# Shaping a minibinder against an ArsR/SmtB transcription factor

A phenylalanine sits on one of the target's helices, with greasy isoleucines nearby and charged residues farther out. The target is an ArsR/SmtB family transcription factor from Brucella pituitosa, and the binder is a helical protein of 79 residues. Every structure and binding outcome here is computed, and none is measured.

Target: MARSDLPSGKSLETKSFLTKQQAHSIAEFLRILSNANRLKMICALMHREMCKEELAKTVGLSQSAVFQHLIVLIAGRLLHRRKISATTYYQLCPQAVADIQTVQKLLEQARAINLFSPR

Starting binder: SEEERRRILAYKLGRATGIIEKELGLSDEEMDEVEDRLHDKMQESAEAVWEEVIKIVKEKDGNNPKAIELLKKVFKELQ

This is the structural model for those sequences.
């Protein structure tokens, strides 16, 4: 039986266990999100596809710094590249949009009940 | 895992492109080409990325006797 994380009579197992593959994938997703500038870029990309220059202006980074974050996001399968003429545009994958919206909703709920407030 | 190695390579490639931009003094437009080429090679392998870096340095500064020092800096970053 898995260890209960609840101290009282509400000893609920949220789920039996994650597979090793599932735990790795979730951890990698969270690692990708754990950067403020990548979060800003993701927020901008939630509205529309953007090229590197547009992202740089929007989030206040150099184009080089934006590229460094873009290739991390692509390697994590959060973005697709699409080249139109000489310009490359970046768009969030549909699954990434859904996952990010879930994270946003969790954070809103946590703030509403003051769960993650350090004060 | 191979996926984890690819993500680590992506991080290292980002830093390596910064070194290339700085040492060669490339414009944003020149860097767009470099970035596209290196990203495409990243999908293949780390060895393919390194081979492409060599090609880029040769194309942009191939007669410069300091090209070897640049390649050493980039190679160290990609390790």

Each round changes the parent sequence, meaning the best binder so far.

## Round 1: threonine in place of Glu35

This change is expected to weaken the complex. The binder's Glu35 forms a salt bridge with the target's Lys52 and rests against its Phe67. Threonine cannot supply that charge, but the variant's placement is too uncertain to read its contacts.

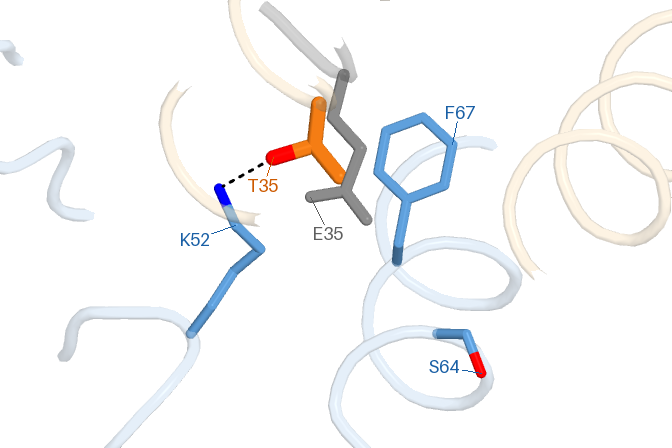
Threonine (orange) in place of Glu35 (gray), with the target's Lys52, Ser64 and Phe67 in blue. Throughout, dashed lines are the polar contacts of just the one model drawn; only those that persist from model to model count as bonds in the text.

## Round 2: alanine in place of Val53

Predicted affinity turns out far higher, and Ala53 is carried forward. Neither side chain keeps in touch with the target, so the effect is probably indirect, perhaps through the packing of the binder's helices.

Elsewhere, the binder's Arg7, Leu13 and Met42 settle against the target's Arg31, Phe67 and Ile71, respectively. Salt bridges to the target's Arg77 and Arg81 disappear, as does a hydrogen bond to its Gln68.

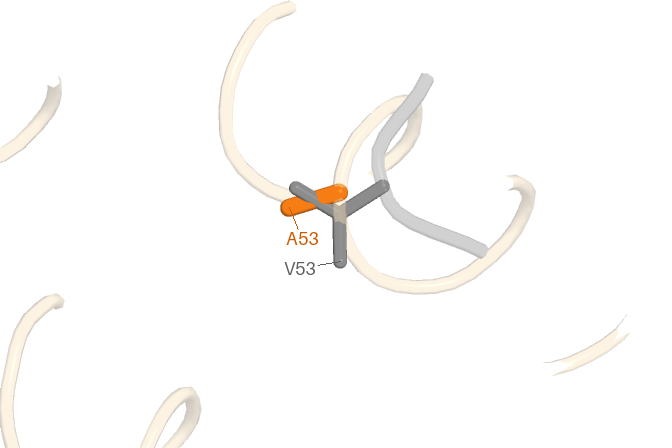
Alanine in place of Val53, with no target residue near enough to draw.

## Round 3: alanine in place of Gly18, tyrosine in place of His39 and Trp50

The computed call is a gain, and all three changes join the parent sequence. The binder's Tyr39 gives up histidine's hydrogen bond to the target's Arg81 but lies against Ile71, Arg81 and now Ile74, a surface suited to a larger ring. Binder position 18 still only grazes the target's Gln68, and position 50 has no lasting contact. No single change can take the credit.

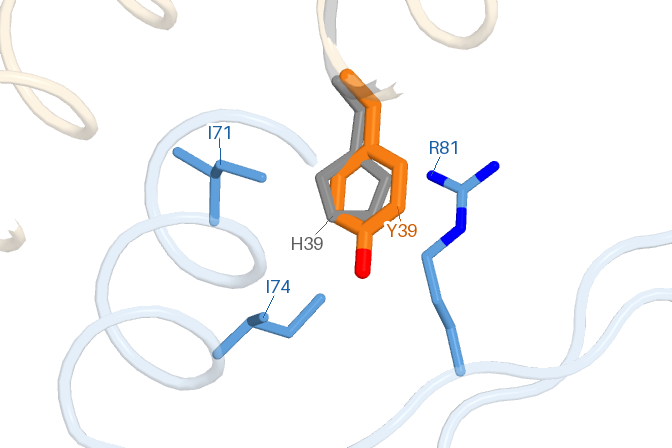
Tyrosine in place of His39, beside the target's Ile71, Ile74 and Arg81.

## Round 4: aspartate in place of Ser1

The predicted verdict is destabilizing for binding. The binder's Ser1 leans on the target's His24 and hydrogen-bonds to it. Aspartate keeps neither contact, which may explain the loss.

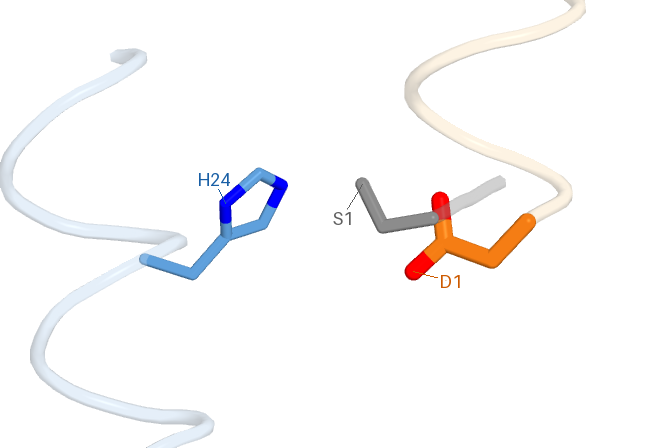
Aspartate in place of Ser1, with the target's His24.

## Round 5: glutamate in place of Arg6

This form is predicted to perform far worse than the parent sequence. Despite their shared charge, the binder's Arg6 lies against the target's Arg77, and it hydrogen-bonds to the backbone of the target's Ala75. Glutamate trades both contacts for a salt bridge with Arg77, while the binder's Glu3 loses the target's Ser25. Arginine's reach and hydrogen bonding seem to matter more than charge pairing.

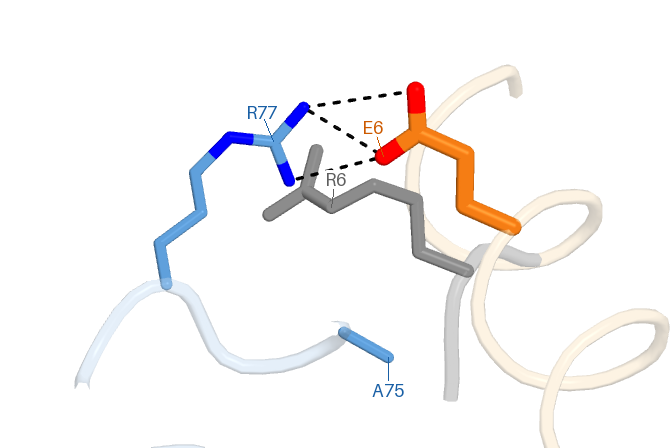
Glutamate in place of Arg6, with the target's Ala75 and Arg77.

## Round 6: valine in place of Thr17

In modelled binding, this is a step backward. Both side chains touch the target's Phe67, and the binder even gains contacts with the target's His24 and Lys52. The contacts do not explain the decline.

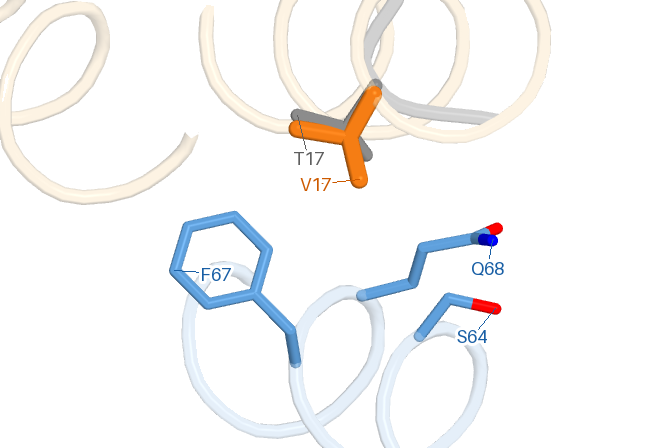
Valine in place of Thr17, near the target's Ser64, Phe67 and Gln68.

## Round 7: glutamate in place of Tyr11

This change is expected to strengthen the complex, and it is kept. Tyrosine has no lasting target contact, and glutamate merely brushes the target's Val72. The binder's Glu3 and Glu4 now lie against the target's Glu28 despite their like charges, so the benefit may come from a small shift of the first helix.

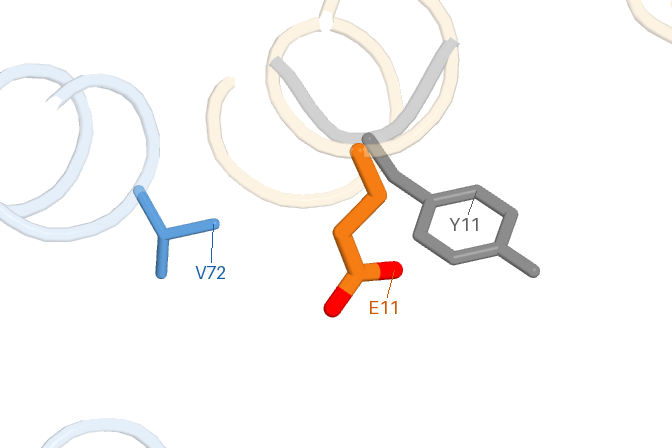
Glutamate in place of Tyr11, near the target's Val72.

## Round 8: tryptophan in place of Arg6, valine in place of Leu13, glutamine in place of Gly14

Predicted affinity comes out lower. The binder's Val13 touches the target's Ile71 as well as Phe67, and its Gln14 reaches Ile71 and hydrogen-bonds to the backbone of Gln68. However, Trp6 rests on the target's Ala75 without arginine's hydrogen bond, and the binder's tip loosens from the target's His24 and Glu28. Those losses may outweigh the additions, though the changes cannot be separated.

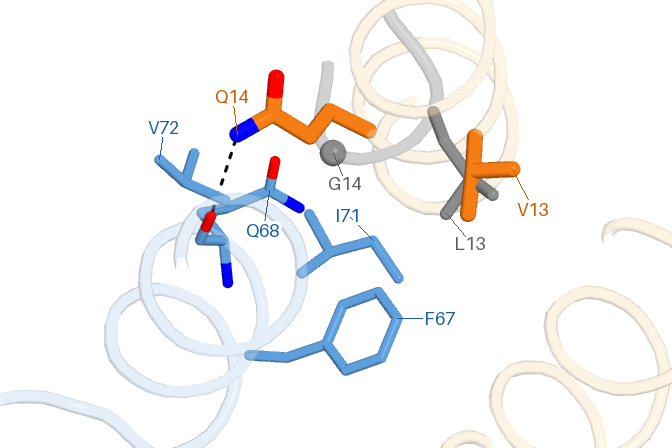
Glutamine in place of Gly14 and valine in place of Leu13, with the target's Phe67, Gln68, Ile71 and Val72.

## Round 9: phenylalanine in place of Leu13

The computed call here is a loss. The ring keeps leucine's contact with the target's Phe67 and adds Ile71, but the binder's Glu4 no longer rests on the target's Glu28. Extra bulk may nudge the helix out of position.

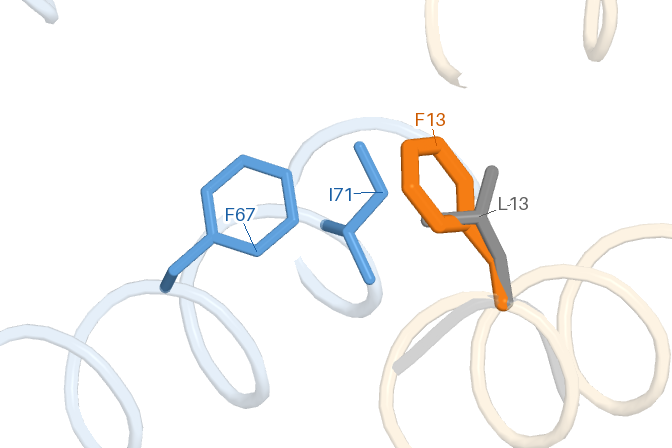
Phenylalanine in place of Leu13, with the target's Phe67 and Ile71.

## Round 10: alanine in place of Thr17

The change is predicted to be neutral for binding, so the parent sequence stands. Alanine still touches the target's Phe67, suggesting that threonine's hydroxyl is dispensable.

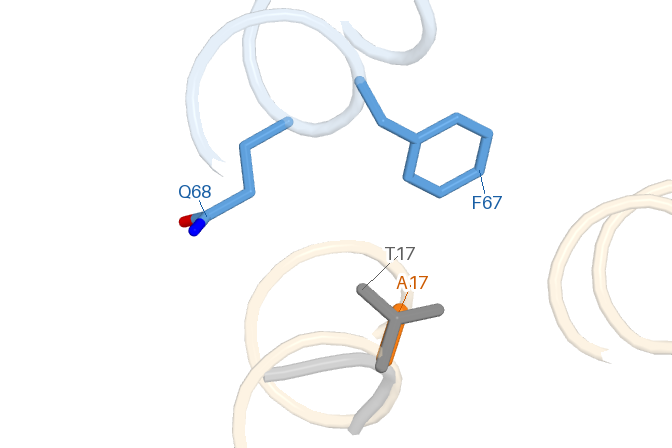
Alanine in place of Thr17, near the target's Phe67 and Gln68.

## Round 11: tryptophan in place of Arg6, arginine in place of Leu13, leucine in place of Glu21

Against the target, this form does far worse than the parent sequence in the prediction. The binder adopts a different pose, and none of the new side chains holds a contact. The old ones supply hydrogen bonds to the target's Ala75 and Ser64, plus leucine's packing against Phe67. Any of these losses could contribute.

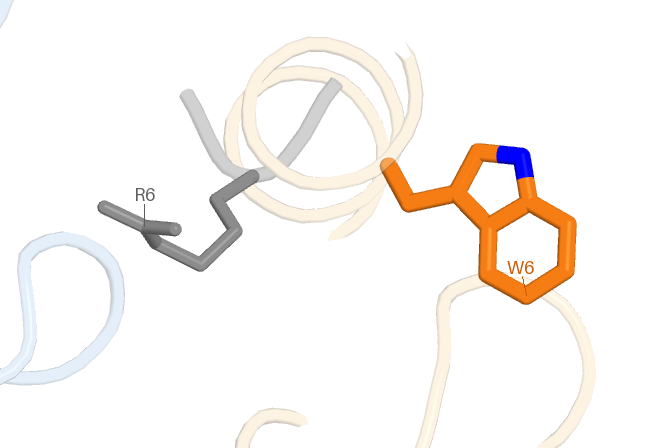
Tryptophan in place of Arg6, with the old binder overlaid on the new pose and no target residue near enough to draw.

## Round 12: serine in place of Thr17

For predicted binding, this is neither a gain nor a loss, and threonine stays. Serine also touches the target's Phe67. The position appears to tolerate smaller side chains, although valine, about threonine's size but wholly nonpolar, fares worse.

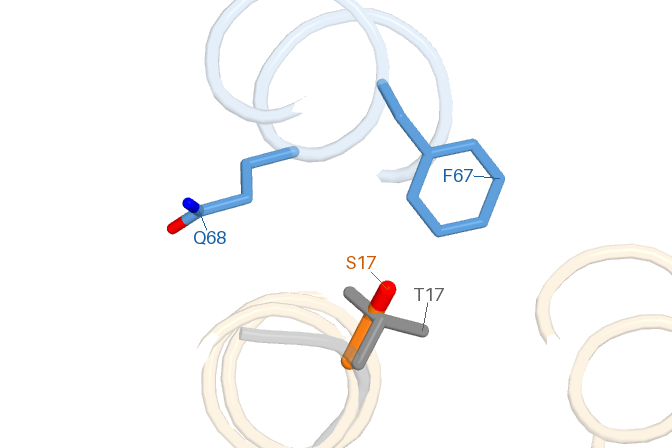
Serine in place of Thr17, near the target's Phe67 and Gln68.

## Round 13: alanine in place of Glu35

Alanine is expected to weaken the complex. It keeps the contact with the target's Phe67 but loses the salt bridge to Lys52, pointing to glutamate's charge as the useful feature.

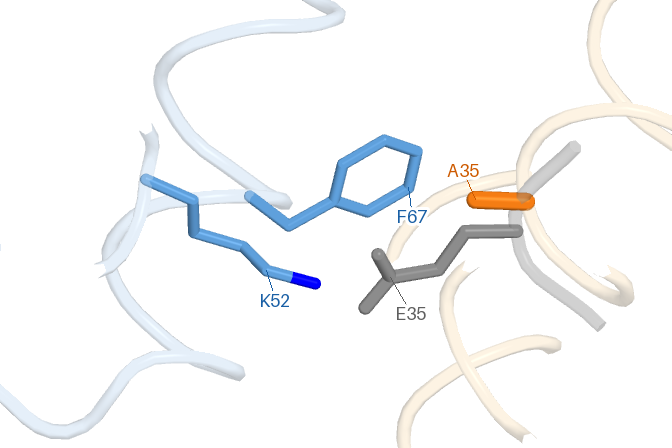
Alanine in place of Glu35, with the target's Lys52 and Phe67.

## Round 14: leucine in place of Arg6, glutamate in place of Ala10, proline in place of Glu11

Computed affinity ends up far lower. The binder's Leu6 only skims the target's Ala75. Its Glu10 pairs with the target's Arg31, but approaches the like-charged Glu28 and loses alanine's contact with Ile71. Pro11 makes no lasting contact and may distort the helix, whose tip loses contacts with the target's His24, Ser25 and Glu28. The blame cannot be assigned to one change.

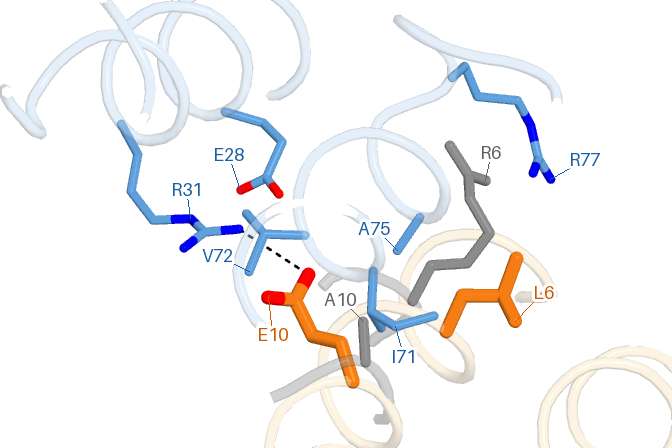
Glutamate in place of Ala10 and leucine in place of Arg6, with the target's Glu28, Arg31, Ile71, Val72, Ala75 and Arg77.

## Round 15: tyrosine in place of Glu4

The prediction calls this about even, and Glu4 stays. Tyrosine still rests on the target's Glu28 while removing a like-charge pairing, so that repulsion seems to cost little.

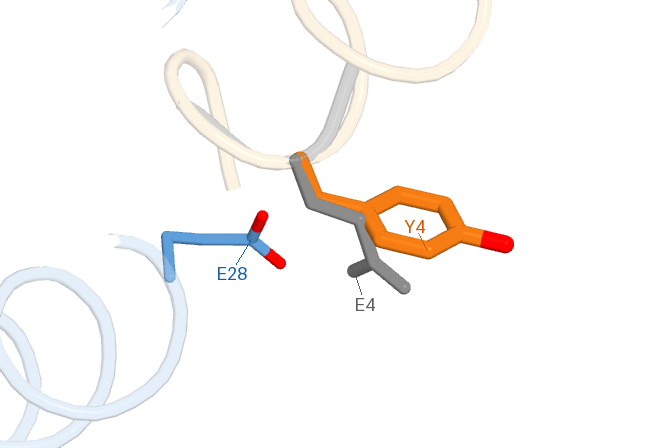
Tyrosine in place of Glu4, with the target's Glu28.

## Round 16: serine in place of Glu3

The modelled verdict is neutral, leaving the parent sequence as it is. Serine stays against the target's Glu28 but loses glutamate's hydrogen bond to Ser25, which therefore looks optional.

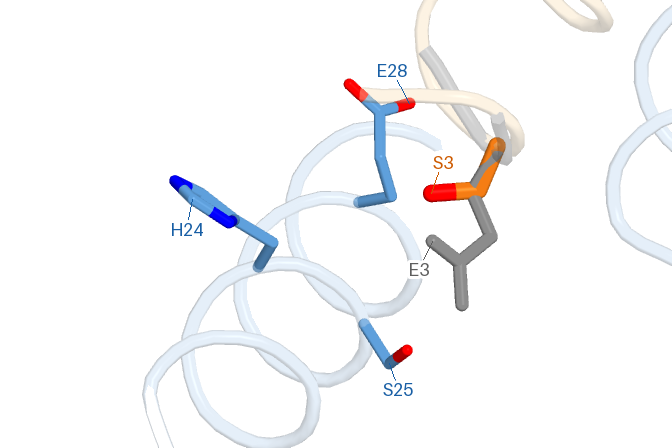
Serine in place of Glu3, near the target's His24, Ser25 and Glu28.

## Round 17: threonine in place of Glu35

Tried again in the current parent sequence, threonine is predicted to perform worse. This time its contacts can be read: like alanine, it touches the target's Phe67 but makes no salt bridge with Lys52.

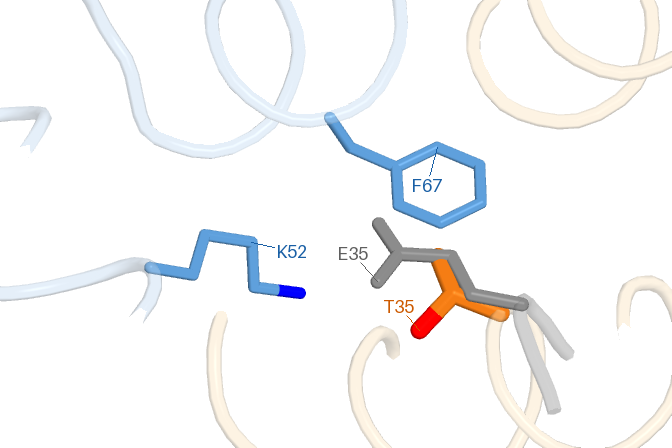
Threonine in place of Glu35, with the target's Lys52 and Phe67.

## The resulting binder

The best design comes from round 7 and carries Glu11, Ala18, Tyr39, Tyr50 and Ala53. It is predicted to bind far better than the start, with a confidently modelled interface.

Final binder: SEEERRRILAEKLGRATAIIEKELGLSDEEMDEVEDRLYDKMQESAEAVYEEAIKIVKEKDGNNPKAIELLKKVFKELQ

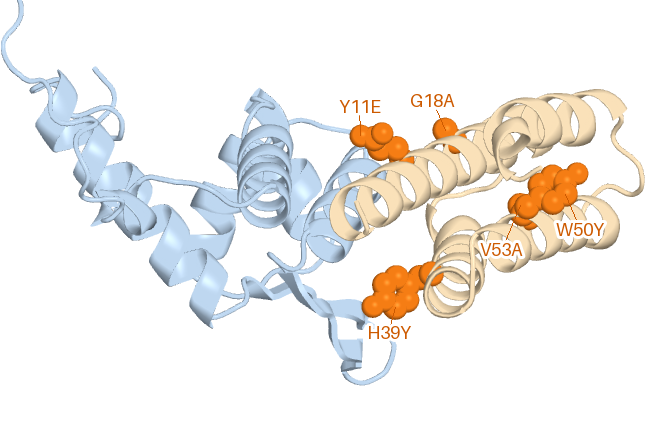
The final complex, with the target pale blue, the binder pale orange and side chains that differ from the start as orange spheres.

## What this target wants

The predictions favor modest side chains from the binder's first helix over the target's Phe67, Ile71 and Val72: Ala10, Leu13, and threonine, serine or alanine at 17. From the second helix, Tyr39 and Met42 cover the target's Ile71, with the tyrosine extending to Ile74.

Around that patch, they favor binder Arg6 reaching the backbone of the target's Ala75, Glu35 pairing with its Lys52, and Ser1 beside its His24. The binder's Arg7, Asp32 and Asp36 add salt bridges and Glu21 a hydrogen bond, though none is tested alone. Away from direct contact, Ala53 and Glu11 are favored, while binder positions 3 and 4 allow some variation.

The models argue against replacing the binder's Arg6, removing the charge at 35, or placing aspartate at 1, phenylalanine at 13 or valine at 17.